The target is an amino acid transporter from Sphingomonas.

Target sequence: MADLPVAHRDALAMVAGVLRAAAEPWWIIAGTAVALHARVPVAVDDIDVLIGMEDIRLLDAIPGIRVRARDNHLRFRSRFYAASTAGGVAIEYMGGFELCHAGHWEPVAPRSRVLLDIGGGLSIPVPDRAELAAMLARFGRAKDLARIALLSG

Starting binder sequence: SVEELFEKARDIAVKFVELYFSGKVSAKDFKEVVEAMAKVSEAYEKLPDDDKEYIKVMFDIWAKVAEKINDPEIDKILEEVEKLKEKQQ

Structure prediction before any mutation:
């Protein structure tokens, strides 16, 4: 039972509908995944989607989808990156998402997958609590660390 | 280097967090992460601000974990850590 704004819930429903045909696992991660696990309101500006590279063609069905060049971030990169906006909610889609650790790029690829209810008979896949918390600790930004505390509660 | 030391300590902290949320963390795991971060804390003033914040947040998480484990050896370690934090003010 997640307490998300209607716009976020509608955006998640749209993403789930488009990715119903996915050949590979996909996940919602980061702030939205925390909000779903913690069952408390979390200030979330965007939705972060991990998708399989075989499924990036499915994103053509998303209104306003824009494939983006990889930015020059020192610690994060994706082989494929796209963005859209739905009802004022920013959505980012990442294929082949990696984190720079000790001078090497490592995949951010969940081993777990939990379906969490968002209402209306719809469920959203996220990493389990332990893996999500570990992922946030790997990211290590102040907002990621604050989100770990929310998961403990 | 301090950077290498911090990266190793972060690896231990990530493993610890996963074990904690899985219900599998032990007093041994707690001691390992605290000892790793304590070594980095000896060079705390040399760390970038983001790494200093990471250490502070991890100490707060450890305090919550210590309440659940309730091991006297861990309580002693936490008392020593709290004294170090006071000296850094």
């Amino acid at each position: 039972m997640a307490d998300l704004p209607v716009a976020h819930r509608d955006a998640l429903a749209m993403v789930a509908g488009v990715l119903r045909a996915a050949a590979e696992p996909w996940w919602i991660i980061a702030g939205t995944a925390v909000a779903l696990h913690a069952r408390v309101p979390v200030a979330v500006d965007d939705i972060d989607v991990l998708i399989g590279m075989e499924d990036i063609r499915l994103l053509d069905a998303i209104p306003g989808i824009r494939v983006r060049a990889r930015d020059n971030h020192l610690r994060f990169r994706s082989r494929f990156y796209a963005a859209s906006t739905a009802g004022g909610v920013a959505i980012e889609y990442m294929g082949g998402f990696e984190l720079c650790h000790a001078g090497h790029w490592e995949p951010v690829a969940p081993r777990s997958r939990v379906l969490l209810d968002i209402g209306g008979g719809l469920s959203i896949p996220v990493p389990d609590r332990a893996e999500l918390a570990a992922m946030l600790a790997r990211f290590g930004r102040a907002k990621d660390l604050a989100r770990i505390a929310l998961l403990s509660g | 280097s301090v950077e290498e030391l911090f990266e190793k300590a972060r690896d231990i902290a990530v493993k610890f967090v996963e074990l904690y949320f899985s219900g599998k963390v032990s007093a041994k795991d707690f001691k390992e992460v605290v000892e790793a971060m304590a070594k980095v804390s000896e060079a705390y003033e040399k760390l970038p601000d983001d790494d200093k914040e990471y250490i502070k947040v991890m100490f707060d998480i450890w305090a919550k974990v210590a309440e659940k484990i309730n091991d006297p050896e861990i309580d002693k370690i936490l008392e020593e850590v709290e004294k170090l934090k006071e000296k850094q003010q």

All structures and binding outcomes here are computed predictions, with no experimental support.

## Mutant 1: K46E

Lys46, in the binder's second helix, had no steady target contact. Relative to the starting design, K46E seemed to leave predicted complex formation unaffected. Glu46 made no steady contact either, which probably explains why reversing the charge mattered little.

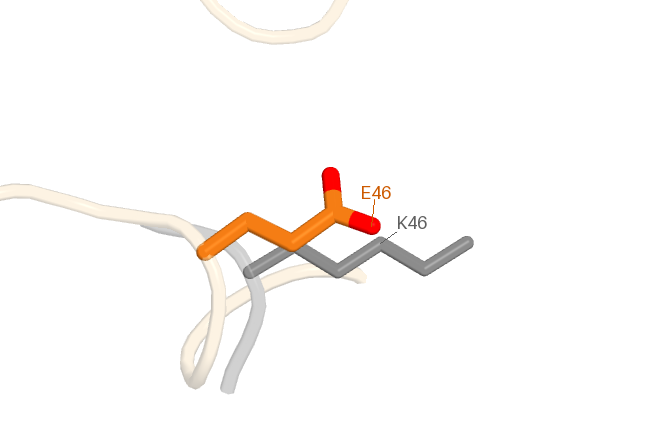
K46E, with no target residue near enough to draw; close-ups show old side chains gray, new ones orange and target residues blue. Dashes in these pictures mark polar contacts in a single prediction; a bond that most other predictions lack is treated as absent in the text.

## Mutant 2: V57A

Val57, in the binder's third helix, packed against target Leu145. With V57A, the modelled complex seemed just as tightly bound, and the starting design remained the current lead. Ala57 still reached Leu145, suggesting that a methyl group sufficed.

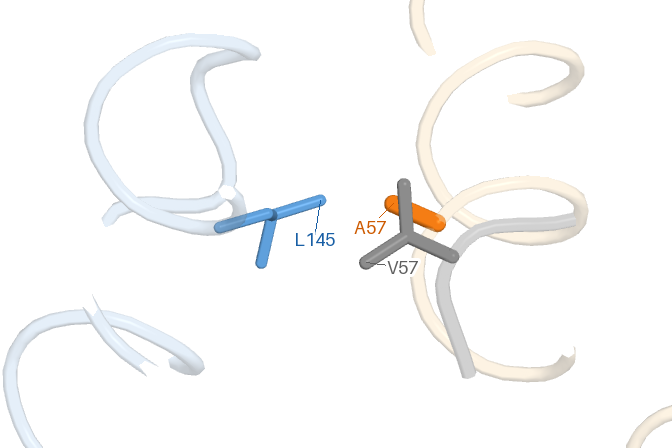
V57A beside target Leu145.

## Mutant 3: D11E+F21Y

In the binder's first helix, Asp11 hydrogen-bonded to target His101, while Phe21 lay against target Ala130, Ala133, Ile148, Leu151 and Ser152. The predicted effect of D11E+F21Y on binding was a reduction. Glu11 touched His101 without the hydrogen bond; Tyr21 kept the packing and bonded to Ile148's backbone. Either the lost bond or a hydroxyl in mostly nonpolar surroundings could have been responsible.

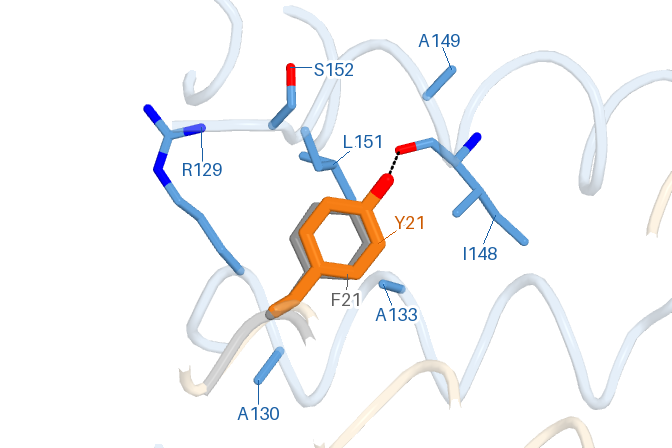
F21Y among target Ala130, Ala133, Ile148, Leu151 and Ser152.

## Mutant 4: R10Y

Binder Arg10, in the first helix, sat near another positive charge, target Arg75. Per the model, R10Y probably boosted affinity, and this mutant became the current lead. Tyr10 packed against target His101 and Arg138 and hydrogen-bonded to the latter's backbone, plausibly replacing repulsion with useful contact.

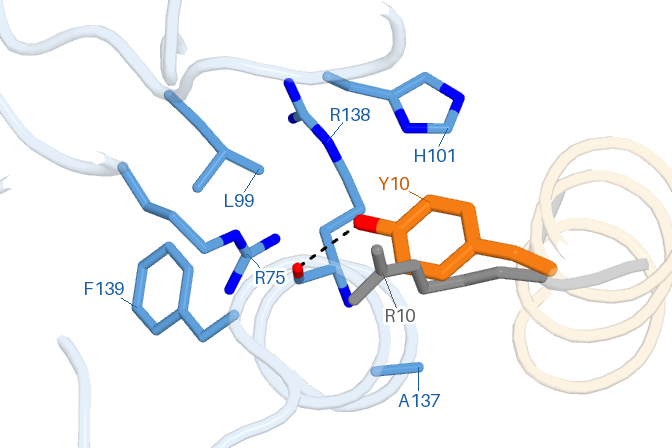
R10Y near target Arg75, His101 and Arg138.

## Mutant 5: V57A+K64M

In the third helix, binder Val57 touched target Leu145, and Lys64 had no steady partner. Introduced together, V57A+K64M was a predicted improvement for binding, and both mutations were carried forward. Ala57 retained Leu145, while Met64 reached target Ala149 and Ser152. Elsewhere, binder Glu7 lost its hydrogen bond to target His101, and binder Phe21 lost target Arg129. Since V57A had been neutral earlier, methionine's nonpolar packing was the likelier cause, though K64M was never tested alone.

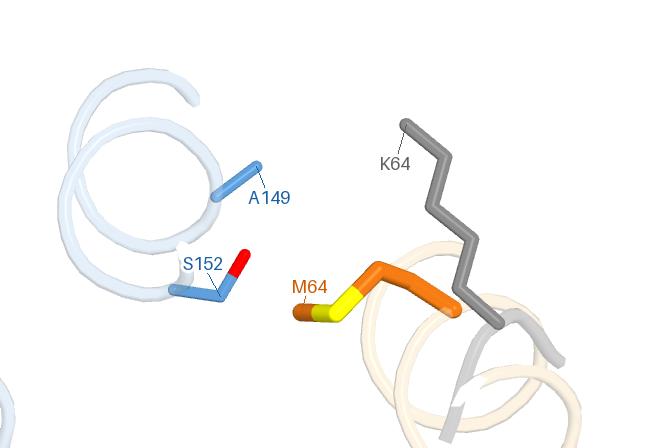
K64M beside target Ala149 and Ser152.

## Mutant 6: V14I+E18V

On the first helix, binder Val14 contacted target Ala134, Ala137 and Arg138, and binder Glu18 contacted Ala130 and Ala134. Relative to the current lead, V14I+E18V seemed to strongly disfavor predicted complex formation. Ile14 lost Ala134, Val18 only grazed both its alanines, and binder Met64 lost target Ser152, although Phe21 regained Arg129. The new shapes may have fitted this alanine-rich helix poorly, but their effects could not be separated.

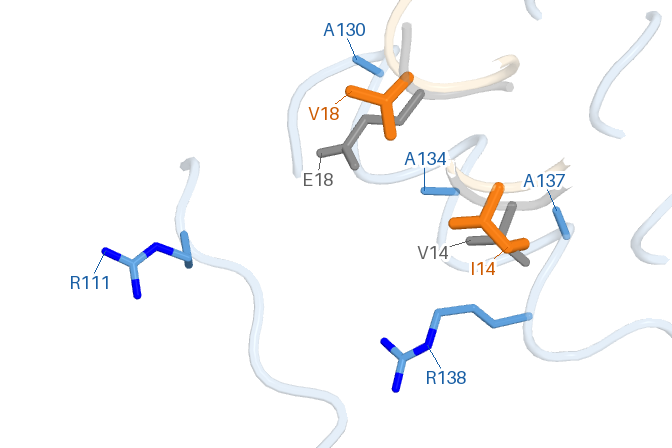
V14I+E18V facing target Ala130, Ala134, Ala137 and Arg138.

## Mutant 7: V14K+A57V

Binder Val14 rested on target Ala134, Ala137 and Arg138, and binder Ala57 on Leu145. With V14K+A57V, the modelled complex seemed far more loosely bound. No reliable binding arrangement emerged. Valine had been tolerated at 57 before, so suspicion fell on Lys14, a long, positive side chain facing alanines and an arginine.

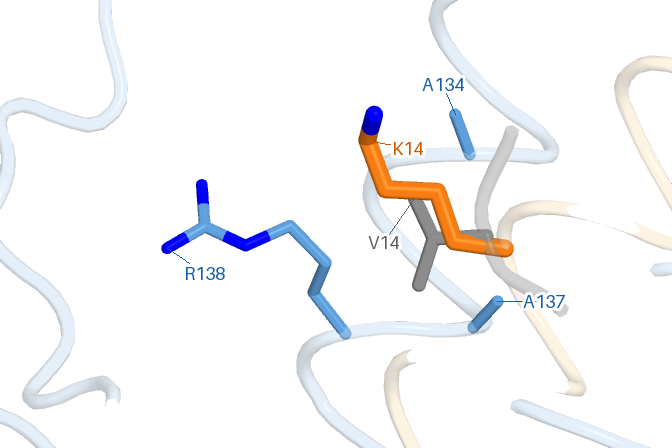
V14K near target Ala134, Ala137 and Arg138.

## Mutant 8: Y10Q

Binder Tyr10 packed against target His101 and Arg138, bonding to the latter's backbone. The predicted effect of Y10Q on binding was neutral, so tyrosine stayed. Gln10 kept the hydrogen bond without the packing, and binder Tyr54 replaced Met58 against target Ala137. The ring appeared dispensable.

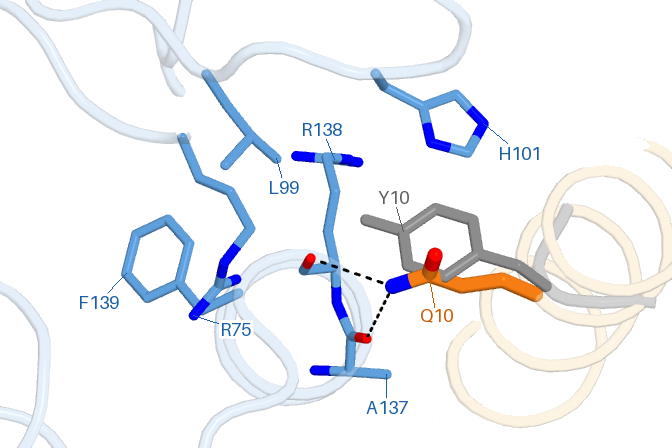
Y10Q near target His101 and Arg138.

## Mutant 9: D11E+E18D

Binder Asp11 hydrogen-bonded to target His101, and binder Glu18 lay against Ala130 and Ala134. Per the model, D11E+E18D probably lowered affinity. Glu11 had no steady contact, Asp18 scarcely reached the alanines, and Met64 lost target Ser152, although binder Glu7 regained its bond to His101. Both charges were conserved, so side-chain length likely mattered at one or both positions.

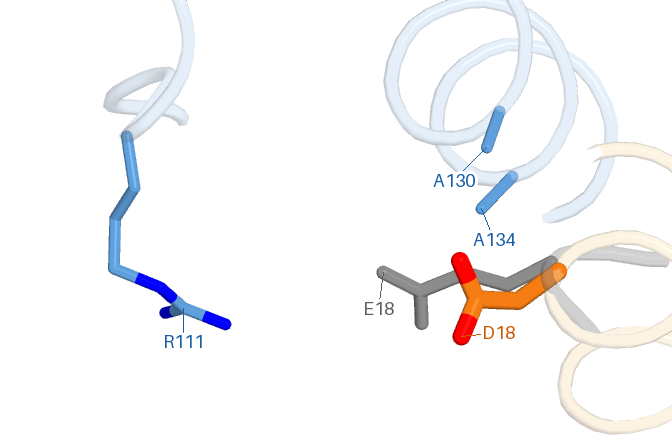
E18D near target Arg111, Ala130 and Ala134.

## Mutant 10: Y10R

Binder Tyr10 still contacted target His101 and Arg138. Introduced into the current lead, the reversion Y10R was predicted to be neutral for binding and was not kept. Arg10 again approached target Arg75, and binder Met58 lost target Ala137. The contacts did not explain why tyrosine's earlier advantage had disappeared; it may have depended on the surrounding sequence.

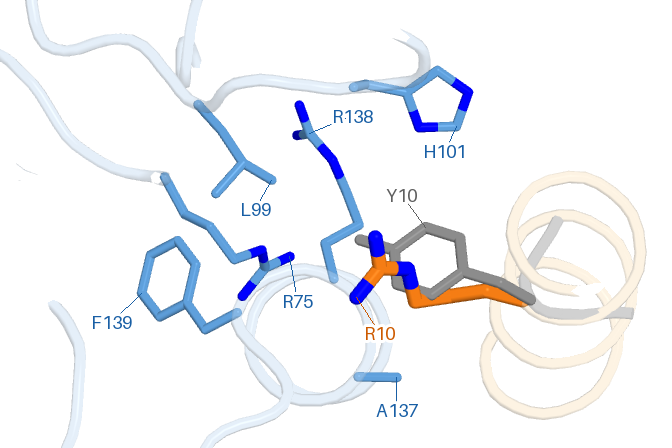
Y10R near target Arg75, His101 and Arg138.

## Mutant 11: F21N

Binder Phe21 covered target Ala130, Ala133, Ile148, Leu151 and Ser152. Relative to the current lead, F21N seemed to strongly disfavor predicted complex formation. The model could not place the binder with confidence. A small polar amide probably could not replace a ring bridging two target helices.

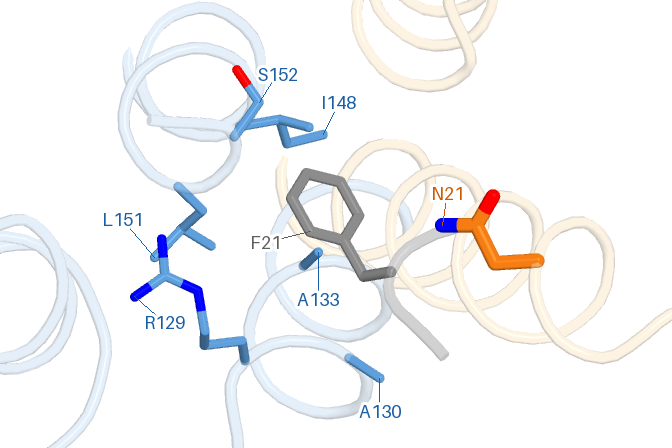
F21N laid onto the earlier design's pose, near target Ala130, Ala133 and Ile148.

## Mutant 12: F21G

This mutation removed the binder's Phe21 side chain from the same largely nonpolar patch. With F21G, the modelled complex seemed far more loosely bound. Again no dependable arrangement emerged, consistent with a need for bulk here, although glycine may also have destabilized the helix.

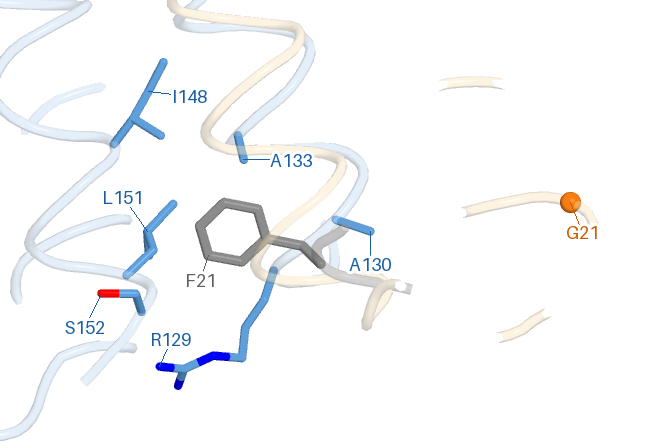
F21G laid onto the earlier design's pose, near target Ala130, Ala133 and Ile148.

## Mutant 13: Y10F+F21D

Binder Tyr10 engaged target His101 and Arg138, while Phe21 occupied the patch around Ala133 and Ile148. The predicted effect of Y10F+F21D on binding was a large reduction. The binder's placement became uncertain. Because position 10 had tolerated other substitutions, replacing the Phe21 ring with a charge was the likelier cause, though it was not isolated.

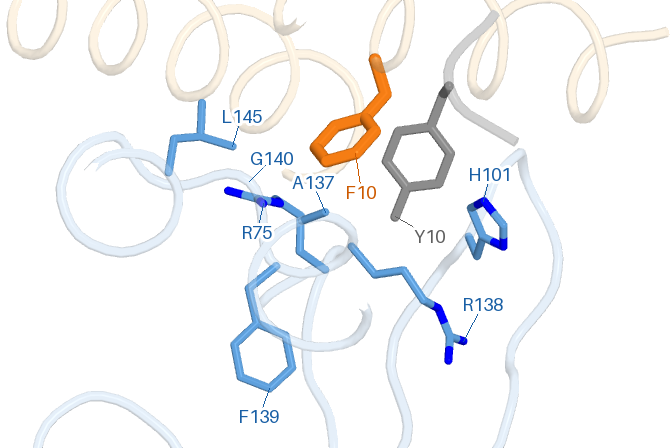
Y10F near target Arg75, His101 and Arg138.

## Mutant 14: K68L

Binder Lys68, in the third helix, touched target Ser152. Per the model, K68L probably boosted affinity, and this mutant became the current lead. Leu68 had no steady target contact, but the binder shifted. Its Tyr10 left His101 and Arg138 to pack against and hydrogen-bond with target Arg75, and its Val17 gained target Ala134. The benefit was presumably indirect, arising from the new seating.

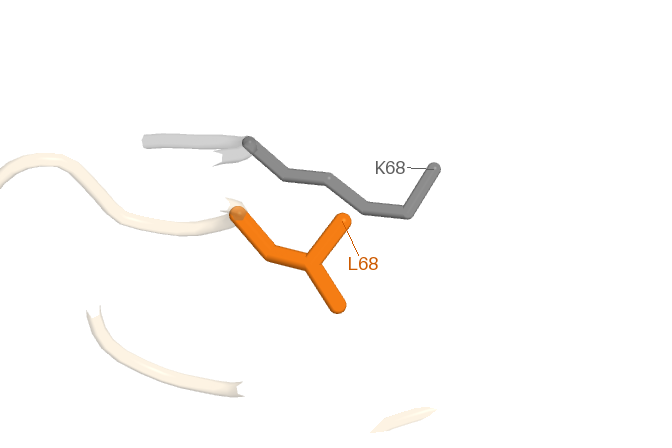
K68L, with the old binder laid onto the new pose and no target residue near enough to draw.

## Mutant 15: V17T+Y20F

In the first helix, binder Val17 contacted target Ala133 and Ala134, while binder Tyr20 touched Ser152 and hydrogen-bonded to Gly153's backbone. Introduced together, V17T+Y20F was a large predicted setback for binding. Thr17 kept only Ala133, Phe20 had no steady contact, and Tyr10 lost its bond to target Arg75. Adding a hydroxyl against the alanines, removing one that could bond to the backbone, or both may have been costly.

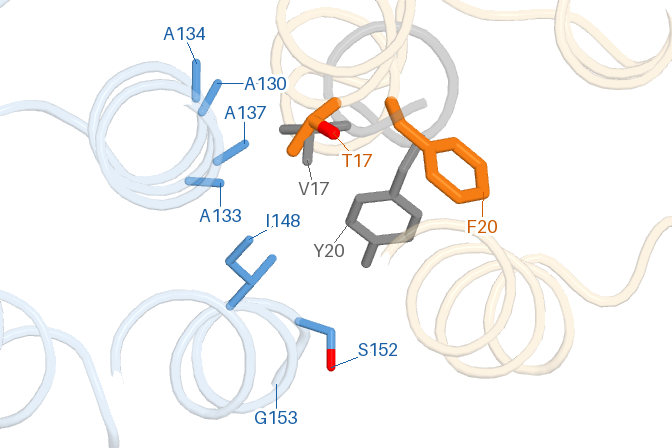
V17T+Y20F near target Ala133, Ala134, Ser152 and Gly153.

## Mutant 16: V65L

Binder Val65, in the third helix, had no steady target contact. Relative to the current lead, V65L seemed to strongly disfavor predicted complex formation. Leu65 also lacked a partner, while binder Val17 gained target Ile148 and binder Glu45 lost its packing against target Ala142. These changes hardly explained so large an effect; leucine may have disturbed the binder's own helix packing.

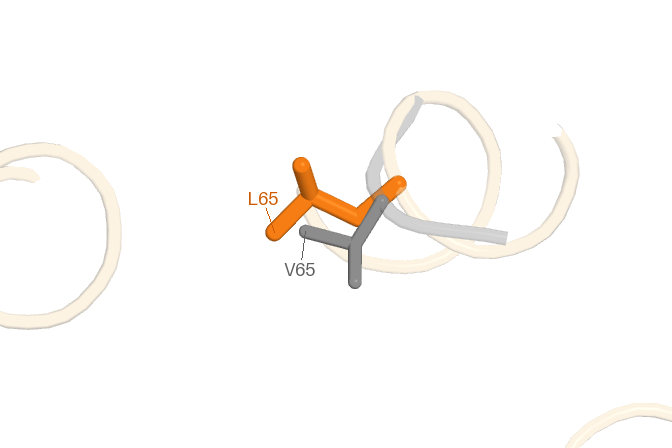
V65L, with no target residue near enough to draw.

## What the target wants

The best design was mutant 14, carrying R10Y+V57A+K64M+K68L. It had a confidently modelled interface and was predicted to bind far better than the starting design.

Final binder sequence: SVEELFEKAYDIAVKFVELYFSGKVSAKDFKEVVEAMAKVSEAYEKLPDDDKEYIKAMFDIWAMVAELINDPEIDKILEEVEKLKEKQQ

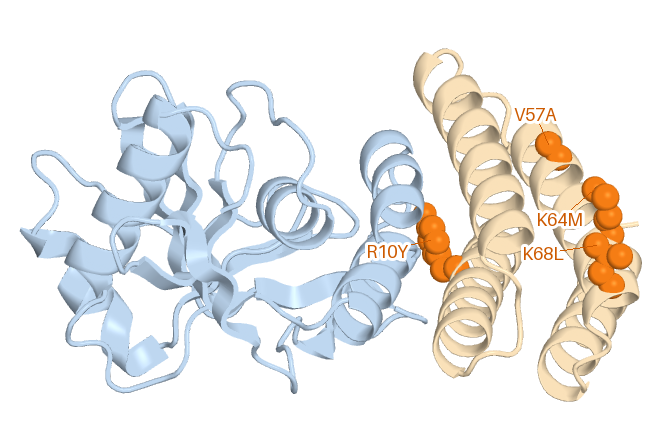
The final complex, with the target pale blue, the binder pale orange and side chains differing from the start as orange spheres.

The predictions favored nonpolar packing along the target's alanine-rich helix. The clearest requirement was a large hydrophobic ring at binder position 21, where phenylalanine finally met target Arg129, Ala130 and Ala133. Evidence from paired mutations also favored compact valines at 14 and 17, glutamate's reach at 18, and hydrogen bonds from Asp11 to target His101 and Tyr20 to target Gly153.

The binder's second helix supplied contacts that no mutation probed directly. Phe30, Val34, Met37 and Ala38 covered the target surface around Leu145, Ile148 and Ala149, while Ser41 and Glu45 bonded to the target backbone around Ala142. Positions 10, 46 and 57 tolerated alternatives, and the preferred design had nonpolar residues at 64 and 68, although neither held a steady final contact.

The predictions argued against small or polar replacements for Phe21 and against enlarging Val65, and less conclusively against a positive charge at 14 or changing the lengths of the acids at 11 and 18.